Editing a minibinder against a RelE family toxin

The target is the RelE family toxin component of a toxin-antitoxin system from Lactobacillaceae.

Target sequence: MEVNFYQAGCKNFFKKHVQQTDLIKSRITAAIDQERLTGMSKVKLASRHRVNGCPVYEFRLNLGKIGSARLAFTVANEQATVYFISSKLQKSSFSHDVERIIEKIC

Starting minibinder sequence: NEEEKLYKLFDEVEDELHELRRKTESPRYKRLLKYFLDRASYLDDIGTDENLERVARKLREIKAESRELVEEARAEVERQSQ

In silico complex, binder last:
């Protein structure tokens, strides 16, 4: 599945991991593909709000030596869009940040 | 730090249960593994809003309580691959 990264929500995370950007994107793509194959069983809703009519999902992803991150994404038309990535693993803090990013879109 | 240790434990517990649930062909094991995954998912939802030590203790309880199921499911998966 093609995965697009929303610049405003993802740039700060990728700036911290410039040399691992391709690896991180590859692992994110694989994780989202796995969720599609398993019927989205691992993900939860990141927000009560939708983006372009799509529910916003989130999960925590282990990125190996980089550590873990949470990401928020939507799926439409066999494409995923990642709107926010953060090393903040606390769900309440992550959800707050996602809401701020989504507010700028909607 | 304590928060990093907690989320490593979440990863350890959840990743194994998810992998086994994906691999097993047994509807019974899929259902039983989902029960423990749902308990872990709830702890992740409430996170550290309460107390890090309490959440970690409950997560270790899930790990301990699921141990026999994990061993049985892993053996079944290996048998399916032979």

Every structure and every change in binding described here is computed, not measured.

Round 1 puts phenylalanine in place of Arg22, in the binder's first helix, and the complex is predicted to be far weaker than with the starting design. Arg22 rests against the target's Thr38, whereas the variant cannot be placed on the target with confidence. A flexible, charged side chain has become a rigid, nonpolar ring, but with no reliable structure the cause of the loss stays open. The starting design remains the incumbent, the best design so far and the one that receives the next edit.

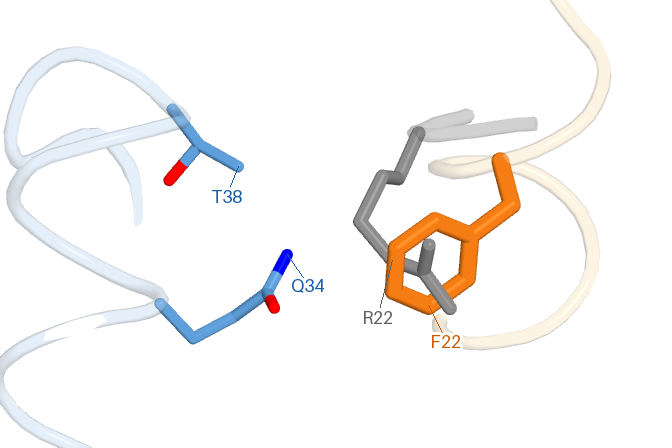
Phenylalanine (orange) in place of Arg22 (gray), overlaid on the earlier design's pose, with the target's Gln34 and Thr38 in blue. Throughout, dashed lines are the polar contacts of just the one model drawn; the description keeps to bonds found in a majority of the models.

In round 2, with alanine in place of Glu19 in the first helix, the modelled complex seems far more loosely bound. Glu19 has no lasting contact with the target, yet the alanine variant lacks a dependable binding position. The edit removes a negative charge, but the contacts do not explain the result. Glu19 stays.

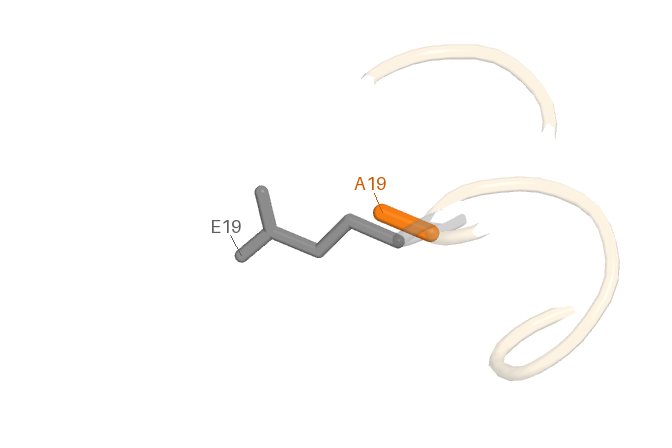
Alanine in place of Glu19, with no target residue close enough to draw.

Round 3 installs tyrosine in place of Phe10, also in the first helix, and the binder is expected to prove far inferior. Phe10 lies against the target's Arg60, a sensible pairing because an aromatic ring interacts well with arginine's flat, positive end. With tyrosine, no convincing complex emerges. The only addition is a hydroxyl, so this spot may lack either room or a partner for it. The edit is dropped.

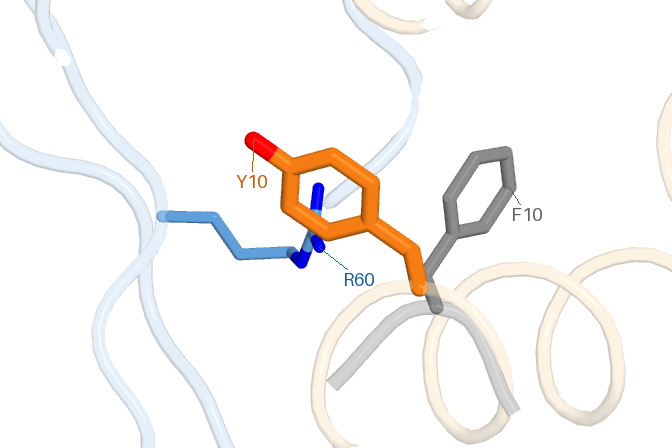
Tyrosine in place of Phe10, overlaid on the earlier pose, with the target's Arg60.

Once glutamine is in place of Asp49 in round 4, predicted affinity is far lower. Asp49, in the loop after the binder's second helix, hydrogen bonds to the target's Gln90 and Ser92. Glutamine can also form hydrogen bonds, but the variant's placement is too uncertain to assign any. The shorter reach or the charge of aspartate may be what suits this site, and the incumbent keeps it.

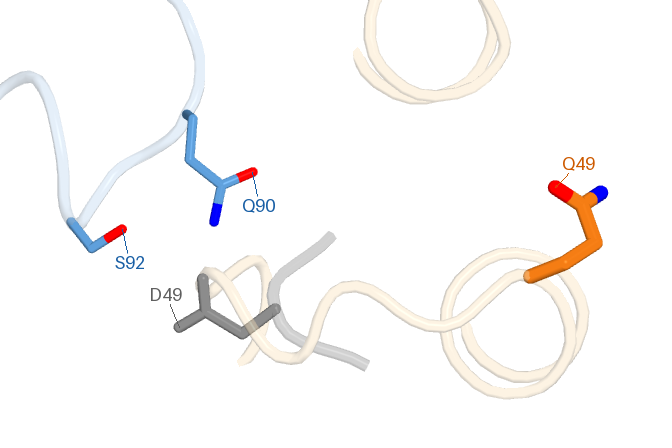
Glutamine in place of Asp49, overlaid on the earlier pose, with the target's Gln90 and Ser92.

Round 5 puts tyrosine in place of Ser41, in the second helix, and this variant is predicted to bind far less tightly than the incumbent. Ser41 hydrogen bonds to the target's Lys44, through backbone as well as side-chain atoms. The tyrosine variant has no trustworthy docked arrangement. Backbone bonding requires a close approach, which a large ring could plausibly obstruct. Ser41 is retained.

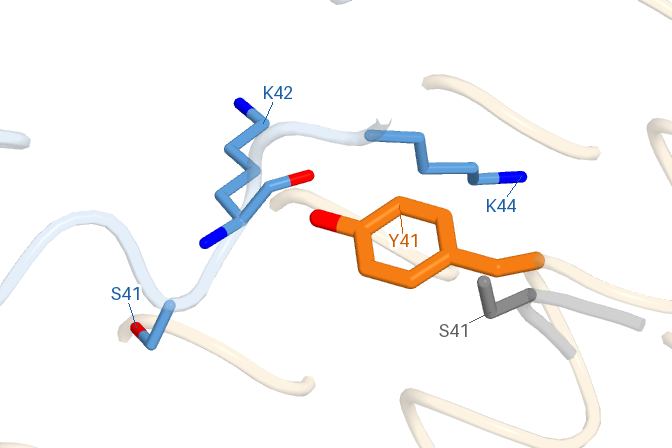
Tyrosine in place of the binder's Ser41, overlaid on the earlier pose, with the target's Ser41, Lys42 and Lys44.

In round 6, with histidine in place of Thr48 in the binder's loop, the computed complex seems more loosely bound. Thr48 makes backbone and side-chain hydrogen bonds with the target's Gln90, while histidine merely leans against it. Elsewhere, the binder's Tyr7 loses its hydrogen bond to the backbone of the target's Leu89. Either loss could matter, and this round cannot separate them. The incumbent stands.

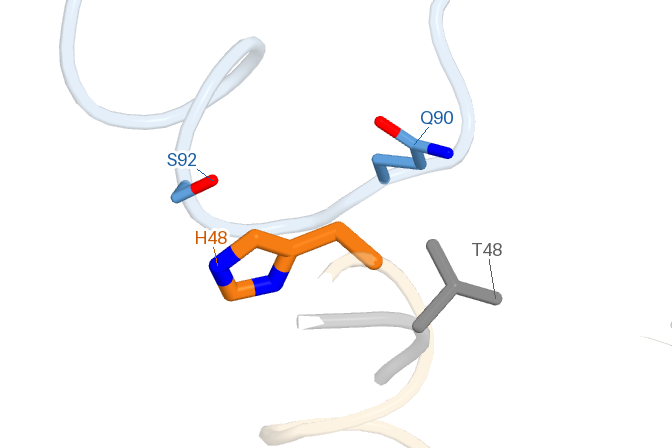
Histidine in place of Thr48, with the target's Gln90 and Ser92.

Round 7 installs alanine in place of Lys8, in the first helix, and the binder is expected to prove superior. Neither residue has a consistent contact with the target, but the binder's Asp11, about one helical turn away, gains a hydrogen bond to the target's Asn62. The benefit is probably indirect. Alanine favors helices, and removing a nearby positive charge may leave Asp11 freer to engage the target. This variant becomes the incumbent, and Ala8 is carried forward.

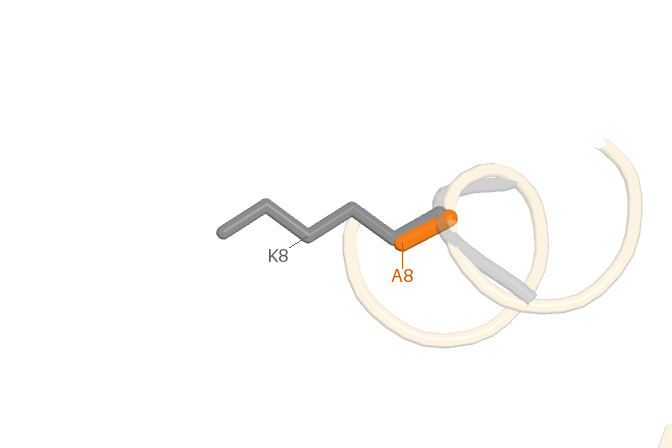
Alanine in place of Lys8, with no target residue near enough to show.

Once phenylalanine is in place of Arg22 in round 8, now alongside Ala8, predicted affinity is far lower than the incumbent's. Arginine again sits against the target's Thr38, and the variant again has no reliable position on the target. Whatever Ala8 contributes does not offset this edit, so Arg22 stays.

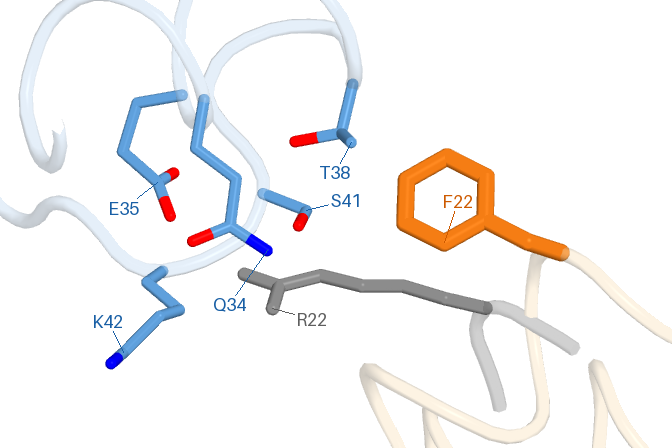
Phenylalanine in place of Arg22, overlaid on the earlier pose, with the target's Gln34, Glu35, Thr38, Ser41 and Lys42.

Round 9 puts alanine in place of Glu71, in the third helix, and the variant is predicted to bind about as tightly as the incumbent. Position 71 has no regular partner on the target before or after. The binder's Asp49 settles against the target's Gln90, while the binder's Asp11 loses a hydrogen bond to the target's Ser68. These shifts may cancel, or both may be minor. The edit is not kept.

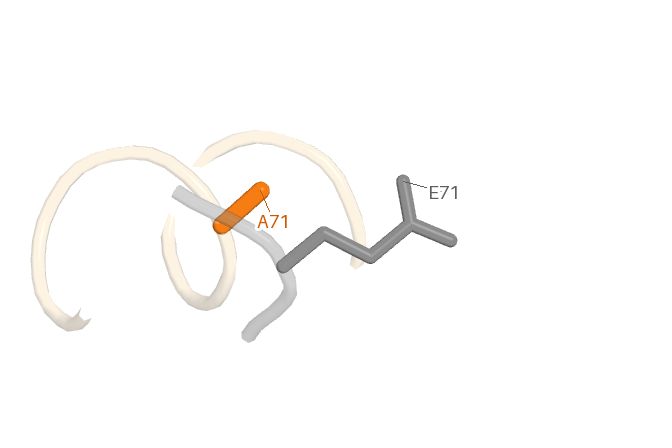
Alanine in place of Glu71, with no target residue within drawing range.

In round 10, with methionine in place of the binder's Ser41, the modelled complex seems far more loosely bound. Serine holds the target's Lys44 through hydrogen bonds, whereas the methionine variant cannot be docked with confidence. A flexible chain thus fares as poorly as the rigid tyrosine, which suggests that this position needs serine's small size, its closely held hydroxyl, or both. The incumbent is unchanged.

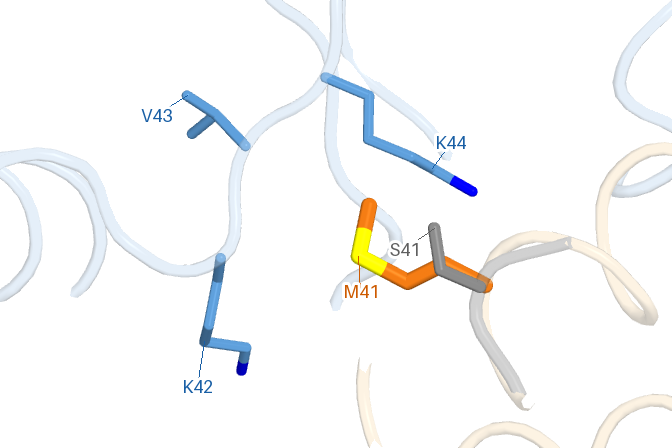
Methionine in place of the binder's Ser41, overlaid on the earlier pose, with the target's Lys42, Val43 and Lys44.

Round 11 installs valine in place of Ile62, in the third helix, and the binder is expected to prove roughly equivalent. Both side chains are branched and nonpolar, differing by one carbon, and neither keeps contact with the target. A salt bridge between the binder's Asp15 and the target's Lys42, seen in the starting design but not in the incumbent, returns without evident benefit. Ile62 remains.

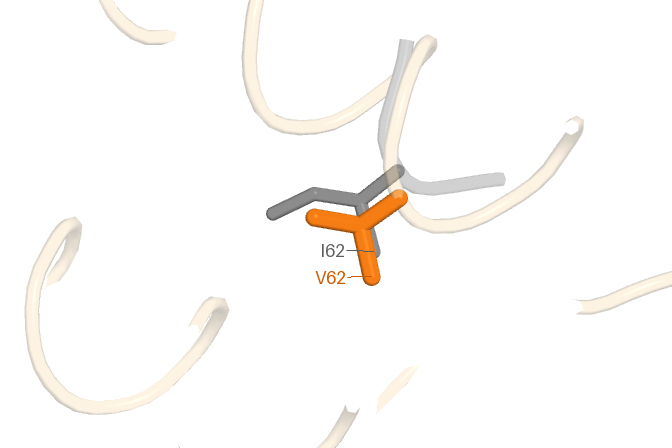
Valine in place of Ile62, with no target residue close enough to appear.

Once phenylalanine is in place of Tyr7 in round 12, predicted affinity is lower. From the first helix, either ring lies against the target's Arg60 and Leu89, but only tyrosine has the hydroxyl that hydrogen bonds to the Leu89 backbone. Because the packing survives, that missing bond is the likely cause, and it was also lost in round 6. The binder's Asp15 regains its salt bridge to the target's Lys42, which is not enough to compensate. Tyr7 stays.

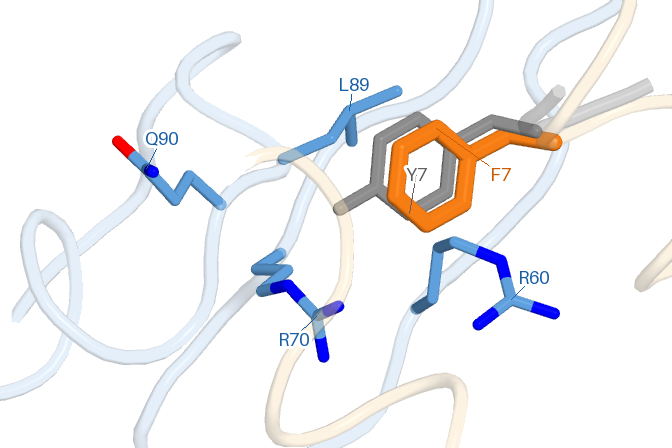
Phenylalanine in place of Tyr7, with the target's Arg60, Arg70, Leu89 and Gln90.

Round 13 puts lysine in place of Glu4, early in the first helix, and the variant is predicted to bind about as tightly as the incumbent. Neither residue engages the target persistently, which may be why reversing the charge is tolerated. The binder's Asp15 again pairs with the target's Lys42, and the binder's Asp45 no longer presses against the target's Lys44. The edit is not carried forward.

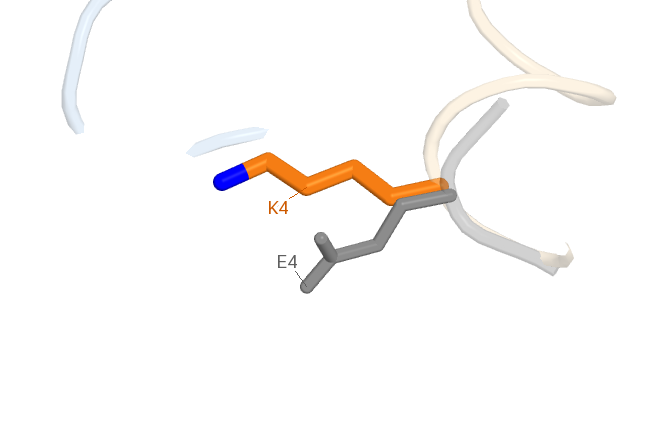
Lysine in place of Glu4, with no target residue near enough to draw.

In round 14, with alanine in place of Gly47 in the binder's loop, the computed complex seems more tightly bound. Glycine and alanine alike only graze the target's Gln90. The binder's Tyr7 now rests against Gln90 as well, while its Thr48 gives up its hydrogen bonds to that residue and its Asp45 loses its packing against the target's Lys44.

Alanine restricts a backbone more than glycine does, so a steadier loop, together with the new Tyr7 contact, may outweigh those losses. The result also suggests that the decline in round 6 owed more to the broken Tyr7 bond, or to histidine's bulk, than to the lost Thr48 bonds. The design with Ala8 and Ala47 becomes the incumbent.

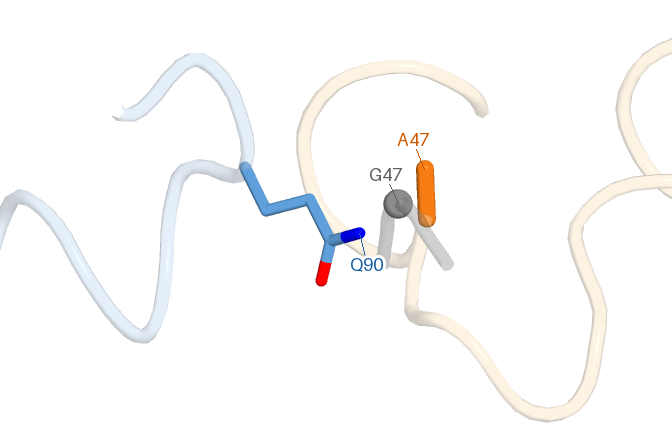
Alanine in place of Gly47, with the target's Gln90.

Round 15 installs glutamate in place of Asp44, in the second helix, and the binder is expected to prove inferior. Asp44 forms salt bridges with the target's Lys44, Arg60 and Arg70, although it sits near the like charge of the target's Glu58. Glutamate avoids that repulsion and keeps both arginines, but loses the lysine. The binder's Tyr7 also loses its bond to the target's Leu89 and its contact with Gln90, and the binder's Phe10 comes away from the target's Arg60. One extra carbon appears to disturb the fit across the interface even though the charge is the same. Asp44 is retained.

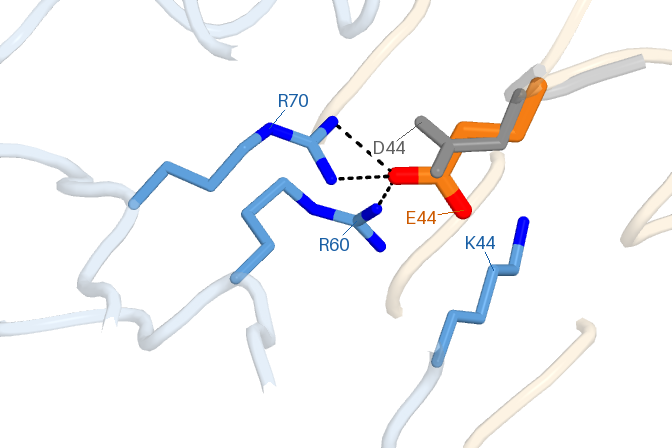
Glutamate in place of the binder's Asp44, with the target's Lys44, Arg60 and Arg70.

Once phenylalanine is in place of Arg22 in round 16, alongside Ala8 and Ala47, predicted affinity is essentially unchanged. The ring lies against the target's Thr38, as arginine does. This variant differs from that of round 8 only by Ala47, so the loop edit may make the complex more tolerant here, though the contacts do not show how. An edit's effect can depend on the sequence that receives it. With no gain, the incumbent keeps Arg22.

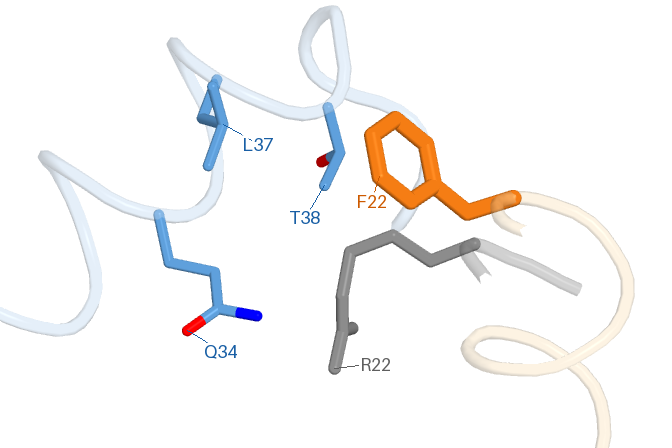
Phenylalanine in place of Arg22, with the target's Gln34, Leu37 and Thr38.

The best design overall carries alanine in place of Lys8 and alanine in place of Gly47. It is predicted to bind far better than the starting design, and its interface is modelled with confidence.

Final sequence: NEEEKLYALFDEVEDELHELRRKTESPRYKRLLKYFLDRASYLDDIATDENLERVARKLREIKAESRELVEEARAEVERQSQ

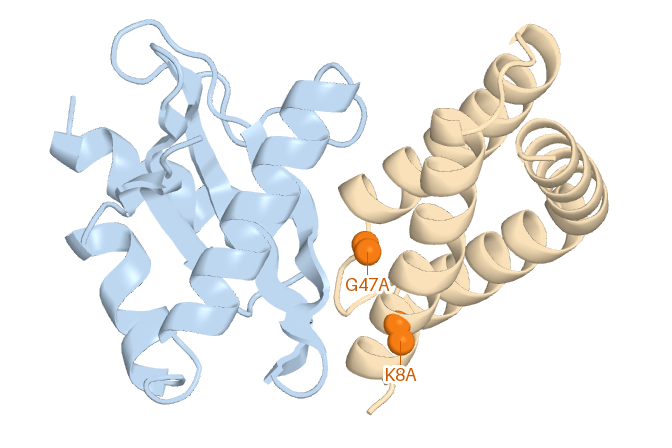
The whole final complex, with the target in pale blue, the binder in pale orange, and the binder's Ala8 and Ala47 side chains as orange spheres.

The predictions favor a binder that meets this target's positive side chains with well-placed acids. At the center, the binder's Asp44 bridges the target's Lys44, Arg60 and Arg70, and the shorter acid is preferred there. Around it, the binder's Asp11 and Glu14 pair with the target's Arg60, and the binder's Asp45 with the target's Lys44 and Lys91, although no edit tests those acids directly.

They also favor aromatic rings against the target's Arg60: tyrosine at binder position 7, where the hydroxyl reaches the target's Leu89 backbone, and phenylalanine rather than tyrosine at 10. Binder position 41 does best as a small serine beside the target's Lys44, and position 49 as aspartate beside the target's Gln90. The predicted gains come from alanines at binder positions 8 and 47, which have little or no contact with the target and probably help other residues engage it.

On the binder, the predictions argue against bulk at 41, a longer acid at 44, histidine at 48, glutamine at 49 and loss of the hydroxyl at 7. They also favor keeping Glu19 despite its lack of a clear partner, and make arginine the safer choice at 22, where phenylalanine is tolerated only in the design that carries Ala47.